Researcher: The target is the addiction module toxin RelE from the DPANN group, possibly just one domain of it: MAYALELTQTARAKIAALQKKNNVAFVAVGKKVNQVLENPYRFKPLKAPLQGLWRVHIDSSFILLYSIDESRKTVVVQNYAHHDEAYR

The starting binder is a nanobody, numbered sequentially along its chain: QVQLVETGGGLVQAGGSLRLSCAASGSLFSFFFMGWFRQAPGKEREFVATITGNGAKTYYADSVKGRFTISRDNGKNMVYLQMHSLKPEDTAIYYCAATFGAGEPSASGYRYWGQGTQVTVSS

Co-folded model of the target and the binder:
């Protein structure tokens, strides 16, 4: 059973900006999102106090943060951010 | 889950025109690379046309260039395939397909698929 995809308002705004201004990064985000949807548990779960979040690297500098809602079979992309800023 | 529903297929004489429509569900439509694929009996599903999420770039199989036009309306969550100068070899089931981000000119690059609509071109 395939996972549905949702984006928070924050993630949508950042990814929409990529689509507009940085197509290379947008394509990279898309490839990783598709990998997450194939198996959302293959990447790294975060530890306290960020339990429930998962991360995947887009390139050397940026990460996607997401959560998995198993009751709805849905991956929720929470944020796209530079790894130095993602955990603030 | 993205749901895709194709309409507009039918029987048409060679040289004729037909417009296929694909309705997509969901609020992420503008991020999706959309495509049309077709499958004739006994053949592999083949690439027809694709369009970027914002509509800025389109790509076509050589066999349909100049005859088919892909377009989209992000306000209505629709993608279209306008077909002109139809030939008997265009006879196939036509599928709408979608993937987040980037698409390829191959079926393996697309995650979501409609059920298809039959196009039959009589000679």
């Amino acid at each position: 059973m395939a996972y549905a995809l949702e984006l928070t308002q924050t993630a949508r705004a950042k990814i929409a900006a990529l689509q507009k201004k940085n197509n290379v990064a947008f394509v990279a985000v898309g490839k990783k999102v598709n990998q997450v949807l194939e198996n959302p548990y293959r990447f790294k779960p975060l530890k306290a106090p960020l339990q429930g979040l998962w991360r995947v690297h887009i390139d050397s500098s940026f990460i996607l943060l997401y959560s998995i809602d198993e009751s709805r079979k849905t991956v929720v992309v929470q944020n796209y951010a530079h790894h130095d800023e993602a955990y603030r | 889950q993205v749901q895709l529903v194709e309409t507009g297929g039918g029987l048409v004489q060679a040289g004729g025109s037909l417009r296929l429509s694909c309705a997509a569900s969901g609020s992420l439509f503008s991020f999706f690379f959309m495509g049309w694929f077709r499958q004739a009996p006994g053949k592999e599903r083949e690439f027809v046309a694709t369009i970027t999420g914002n509509g800025a770039k389109t790509y076509y199989a050589d066999s349909v260039k100049g005859r088919f036009t892909i377009s989209r309306d992000n306000g209505k969550n629709m993608v279209y395939l306008q077909m002109h100068s139809l030939k008997p070899e265009d006879t196939a089931i036509y599928y709408c397909a979608a993937t987040f981000g980037a698409g390829e000119p191959s079926a393996s690059g697309y995650r979501y698929w409609g059920q298809g609509t039959q196009v039959t071109v009589s000679s």

Where does it sit?

Modeller: Against target helices spanning Arg12 to Glu38, and the strand carrying Leu5 and Leu7. The nanobody's CDR1 and CDR3 loops supply the contacts. Binding effects and structures are all computed by a model, not measured. Each mutant is compared with the parent, the best design so far.

Researcher: What does L28R/R111Q do? Leu28 in CDR1 rests on the target's Leu5 and Leu7, and Arg111 in CDR3 on its Leu37.

Modeller: It ranks far lower. The pose shifts: Arg28 forms a salt bridge with target Glu6 but nears the like-charged target Arg72, and Gln111 meets target Phe26. Hydrogen bonds to the target's Arg12 and Gln19 disappear. Losing hydrophobic contact may hurt, though neither substitution is isolated.

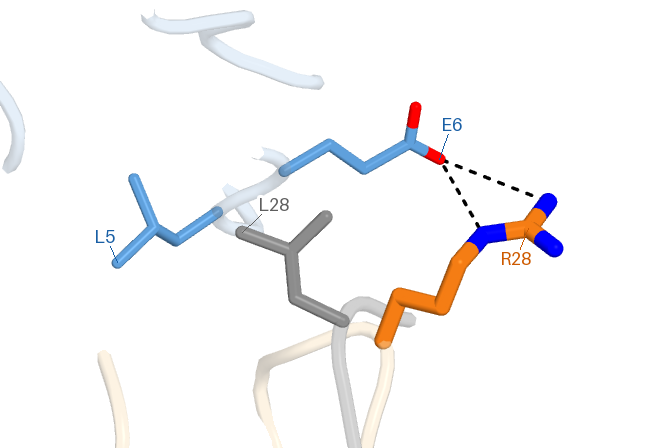
L28R near target Leu5 and Glu6, the old binder overlaid on the new pose, with the old side chain gray, the new orange and target residues blue. In every panel, a dashed line is a polar contact in that particular model; the discussion ignores those that don't recur across predictions.

Researcher: And G53T/Y112H? Gly53 in CDR2 grazes target Gln19, and Tyr112 in CDR3 grazes target Tyr3 and Leu37.

Modeller: Predicted binding is reduced. Thr53 gains a hydrogen bond to Gln19, while His112 has no stable contact. The new bond evidently cannot offset whatever the pair costs.

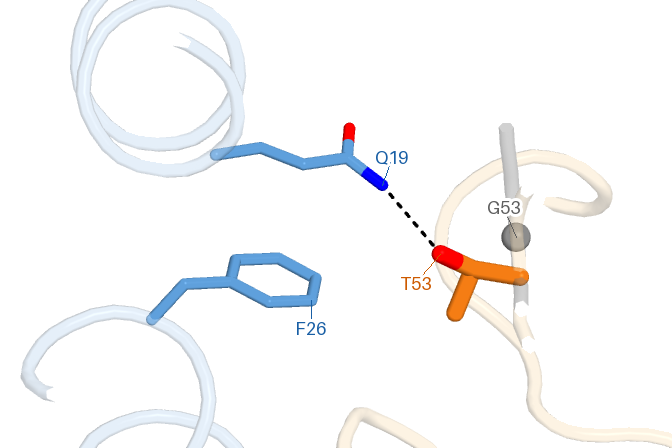
G53T with target Gln19 and Phe26.

Researcher: How about N54D/T99I? Asn54 in CDR2 brushes target Gln19, and Thr99 in CDR3 hydrogen-bonds to target Asn34.

Modeller: This mutant ranks higher and becomes the parent. Asp54 still only brushes Gln19, while Ile99 lies against Asn34 without the hydrogen bond. A larger nonpolar surface may suit that spot, but the credit belongs to the pair.

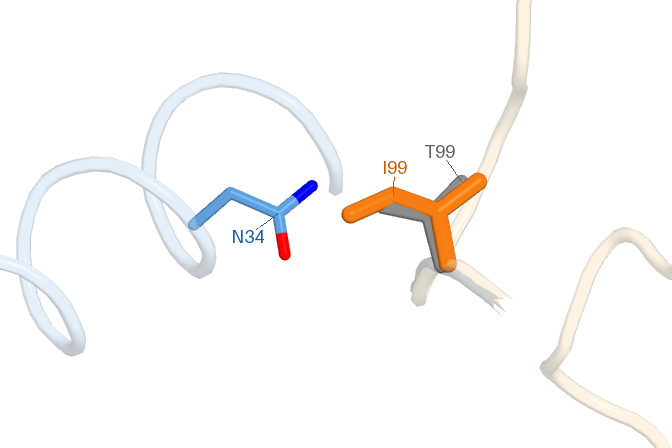
T99I beside target Asn34.

Researcher: Ala102 in CDR3 sits against target Val27. What happens with A102G?

Modeller: It is predicted to diminish binding. Gly102 only skims the target's Phe26 and Val27. Removing the methyl group probably costs a small hydrophobic contact and may loosen the loop.

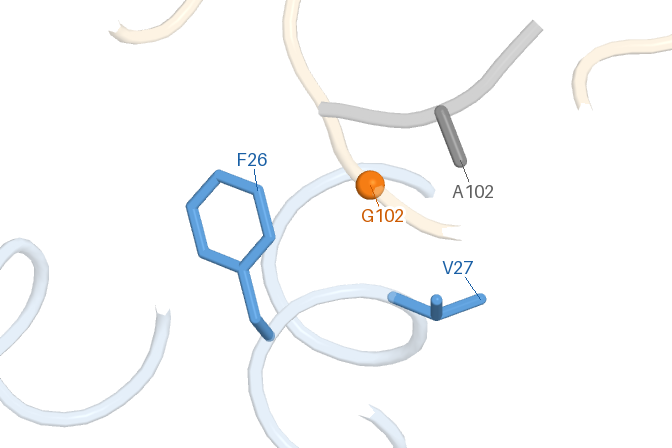
A102G with target Phe26 and Val27.

Researcher: Phe31 in CDR1 nestles among the target's Leu7, Arg12, Ile15, Ala16, Gln19 and Phe26. What about F31Y?

Modeller: Predicted binding is sharply reduced. Tyr31 keeps Ala16, Gln19 and Phe26 but loses the rest, although binder Tyr112 gains a hydrogen bond to the backbone of target Tyr3. The largely nonpolar pocket seems to accommodate the added hydroxyl poorly.

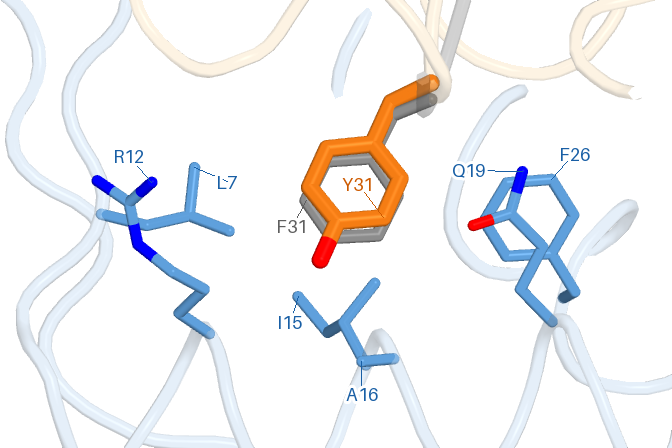
F31Y amid target Leu7, Arg12, Ile15, Ala16, Gln19 and Phe26.

Researcher: And F100S? Phe100 in CDR3 covers the target's Leu5, Gly30 and Val33, and its backbone hydrogen-bonds to target Asn34.

Modeller: That ranks far lower, and the model cannot place the nanobody reliably. Gly30 has no side chain, which likely leaves a hollow that a ring can fill and a small polar serine cannot.

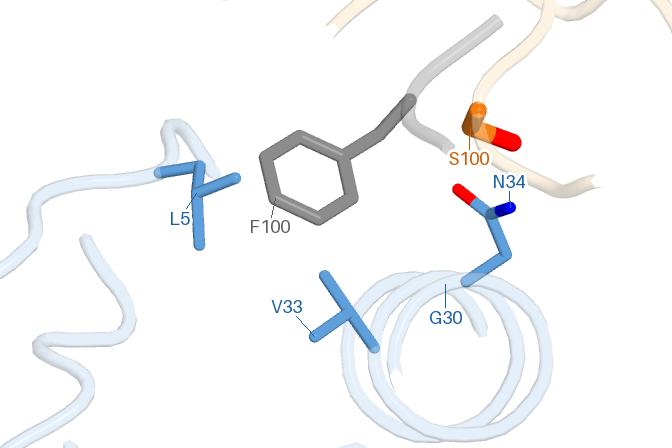
F100S overlaid on the parent's pose, with target Leu5, Gly30, Val33 and Asn34.

Researcher: How does F31H fare, in the pocket between the target's Leu7 and Phe26?

Modeller: Predicted binding falls steeply, and no dependable pose emerges. Histidine is aromatic but smaller and more polar than phenylalanine, so a ring alone appears insufficient.

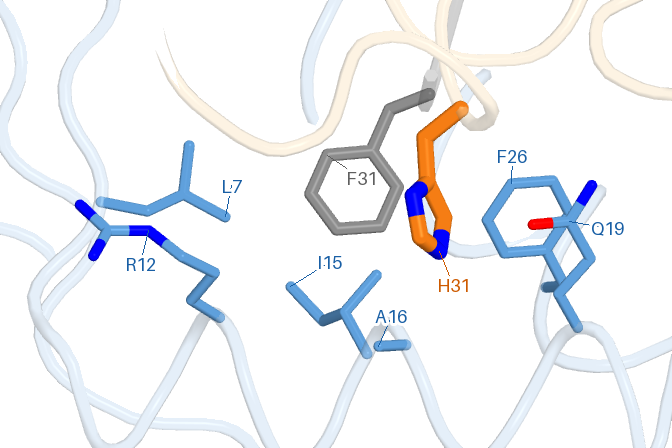
F31H with target Leu7, Arg12, Ile15, Ala16, Gln19 and Phe26.

Researcher: What of L28V, where the leucine contacts target Leu5 and Leu7?

Modeller: The mutant ranks far below the parent. Val28 touches the target's Leu7 and Arg12 but no longer Leu5. Valine is hydrophobic too, so leucine's reach and shape probably matter.

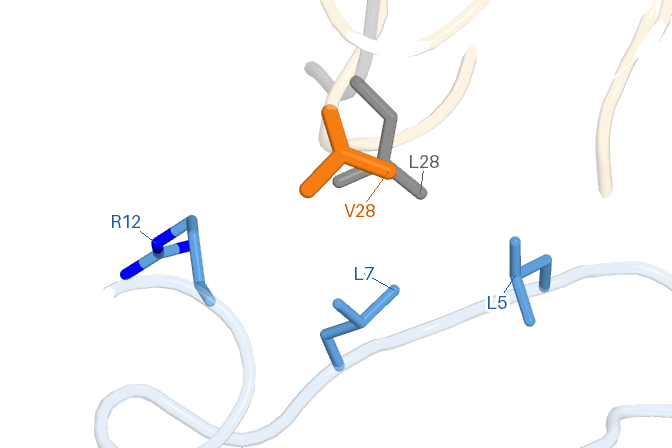
L28V with target Leu5, Leu7 and Arg12.

Researcher: What does A102F do to the alanine's contact with target Val27?

Modeller: Predicted binding is essentially unchanged, and the parent stays. Phe102 keeps Val27 and adds target Lys31. Taken with the glycine result, this suggests that a methyl group is enough and extra bulk is merely tolerated.

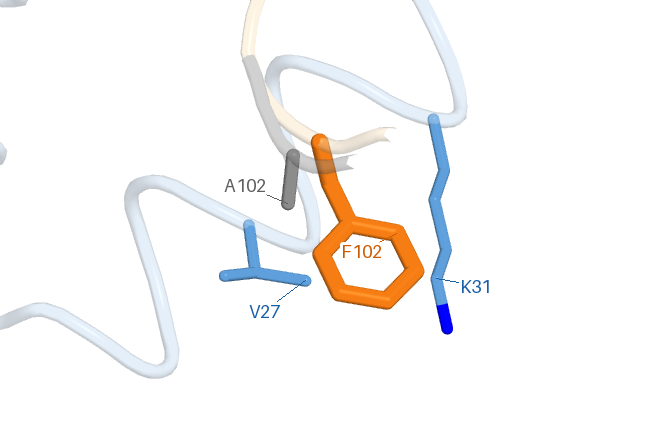
A102F with target Val27 and Lys31.

Researcher: And S27I/Y112I? Ser27 in CDR1 hydrogen-bonds to target Arg12, and Tyr112 lightly touches target Tyr3 and Leu37.

Modeller: It is predicted to diminish binding greatly, with the placement left uncertain. Isoleucine may disturb the polar contact with Arg12, or Tyr112 may matter more than its slight contacts suggest. The pair cannot separate these possibilities.

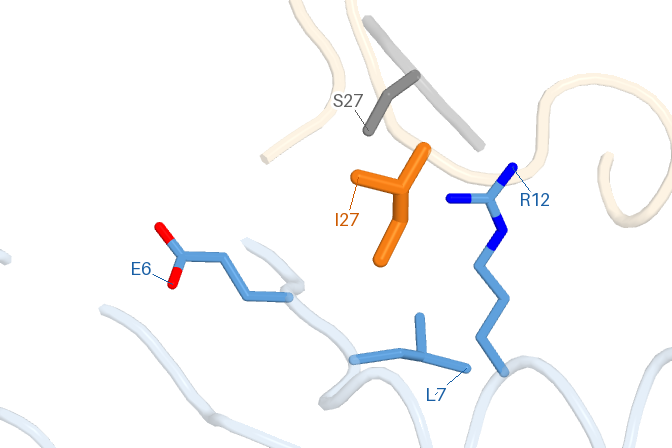
S27I with target Glu6, Leu7 and Arg12.

Researcher: In the parent, Arg111 leans on target Leu37 and hydrogen-bonds to its backbone. What about R111I?

Modeller: It ranks lower. Ile111 contacts the target's Asn34 and Glu38 instead, and binder Tyr112 bonds to the backbone of target Tyr3. Arginine's length and hydrogen-bonding tip probably suit this end of the helix better.

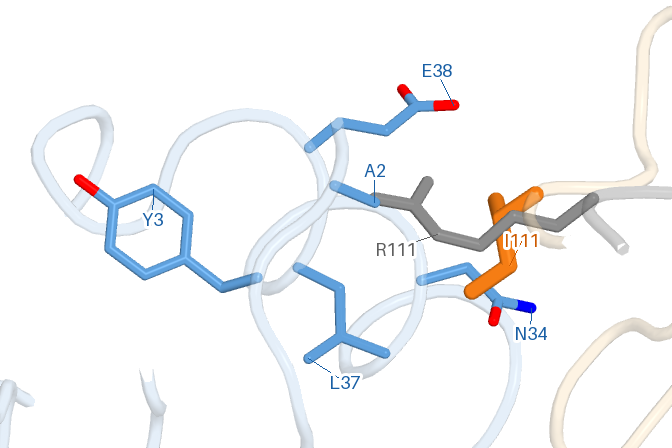
R111I with target Ala2, Tyr3, Asn34, Leu37 and Glu38.

Researcher: Phe32 in CDR1 makes no consistent contact with the target. What does F32Y do?

Modeller: Predicted binding is improved, and this becomes the parent, with N54D/T99I retained. Tyr32 just reaches target Leu5, a contact too faint to explain the gain.

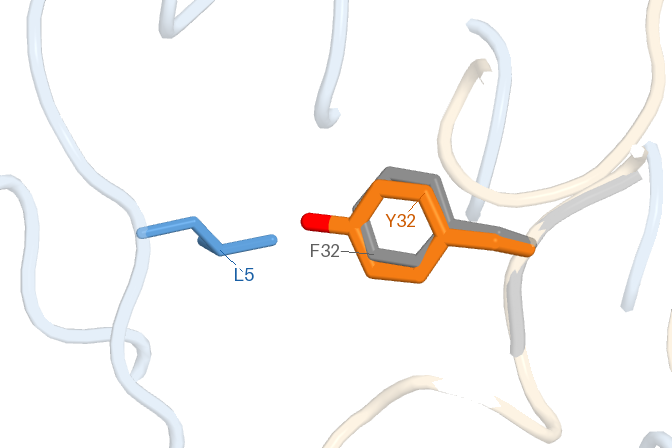
F32Y near target Leu5.

Researcher: And F31L, replacing the ring that spans the target's pocket from Leu7 to Phe26?

Modeller: That ranks much lower. Leu31 holds only the target's Ala16 and Phe26. Binder Asp54 gains contact with target Gln19, but Ser27 loses a hydrogen bond to target Arg12. With tyrosine and histidine also ranking low, the pocket seems to need both phenylalanine's shape and its nonpolar character.

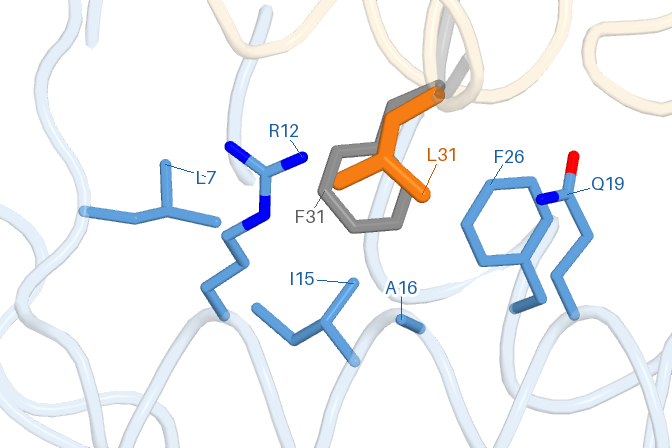
F31L with target Leu7, Arg12, Ile15, Ala16, Gln19 and Phe26.

Researcher: Asp54 is in marginal contact with target Gln19. How does D54Y come out?

Modeller: Predicted binding drops sharply. The nanobody adopts a different pose, with Tyr54 against the target's Val27, Gly30 and Lys31. The bulky ring may favor a placement that sacrifices the parent's fit.

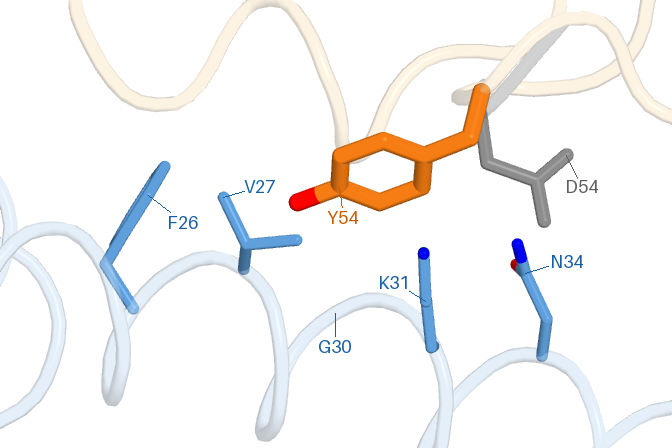
D54Y, the old binder overlaid on the new pose, with target Phe26, Val27, Gly30, Lys31 and Asn34.

Researcher: What about L28D/F31L? Leu28 covers target Leu5 and Leu7, and Phe31 fills the neighboring pocket.

Modeller: It ranks lower than the parent, though by less than F31L alone. Asp28 forms a salt bridge with target Arg12, while Ser27 loses its hydrogen bonds to that arginine. Leu31 again holds only target Ala16 and Phe26, and binder Phe100 reaches target Leu7. The salt bridge may compensate partly in this altered interface.

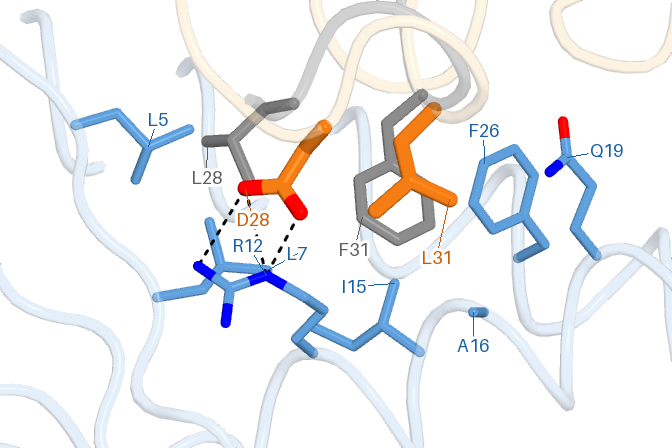
L28D/F31L with target Leu5, Leu7, Arg12, Ile15, Ala16, Gln19 and Phe26.

Researcher: And S30L/I99E? The backbone of Ser30 in CDR1 hydrogen-bonds to target Gln19, and Ile99 rests against target Asn34.

Modeller: Predicted binding is heavily reduced, and the model settles on no trustworthy pose. Leucine might crowd CDR1, or glutamate might bury a charge beside Phe100. Either could be responsible.

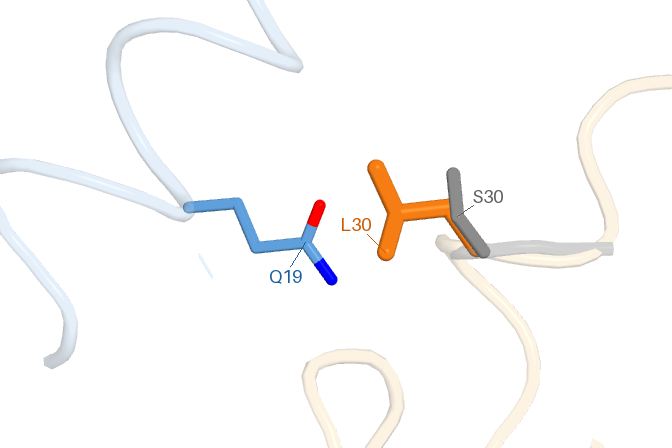
S30L overlaid on the parent's pose, near target Gln19.

Researcher: Which design is best overall?

Modeller: The one carrying F32Y/N54D/T99I, which ranks far above the start and has a confidently predicted interface: QVQLVETGGGLVQAGGSLRLSCAASGSLFSFYFMGWFRQAPGKEREFVATITGDGAKTYYADSVKGRFTISRDNGKNMVYLQMHSLKPEDTAIYYCAAIFGAGEPSASGYRYWGQGTQVTVSS

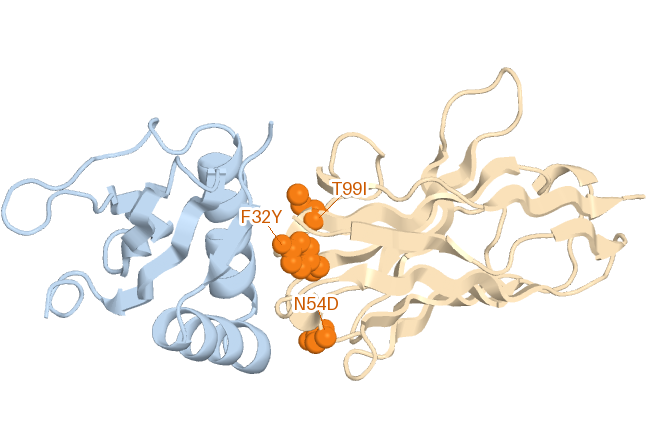
The final complex, with the target pale blue, the binder pale orange and side chains that differ from the start as orange spheres.

Researcher: So what does this target want from a binder?

Modeller: The predictions favor well-fitted hydrophobic side chains at the center: Phe31 in the pocket between the target's Leu7, Ile15 and Phe26, Phe100 over its Leu5, Gly30 and Val33, and Leu28 on its Leu5 and Leu7. Around them, the best design keeps Ser27 and Ser30 hydrogen-bonded to target Arg12 and Gln19, and the long Arg111 along target Leu37. Binder position 102 prefers at least a methyl group against target Val27. Tyr32 is favored for unclear reasons, and Asp54 and Ile99 are favored as a pair.

The predictions argue against shrinking the three central residues or making them more polar, even by a hydroxyl, and against a bulky ring at binder position 54. None of the mutants that gain a salt bridge or hydrogen bond while giving up central hydrophobic contact ranks as high as its parent.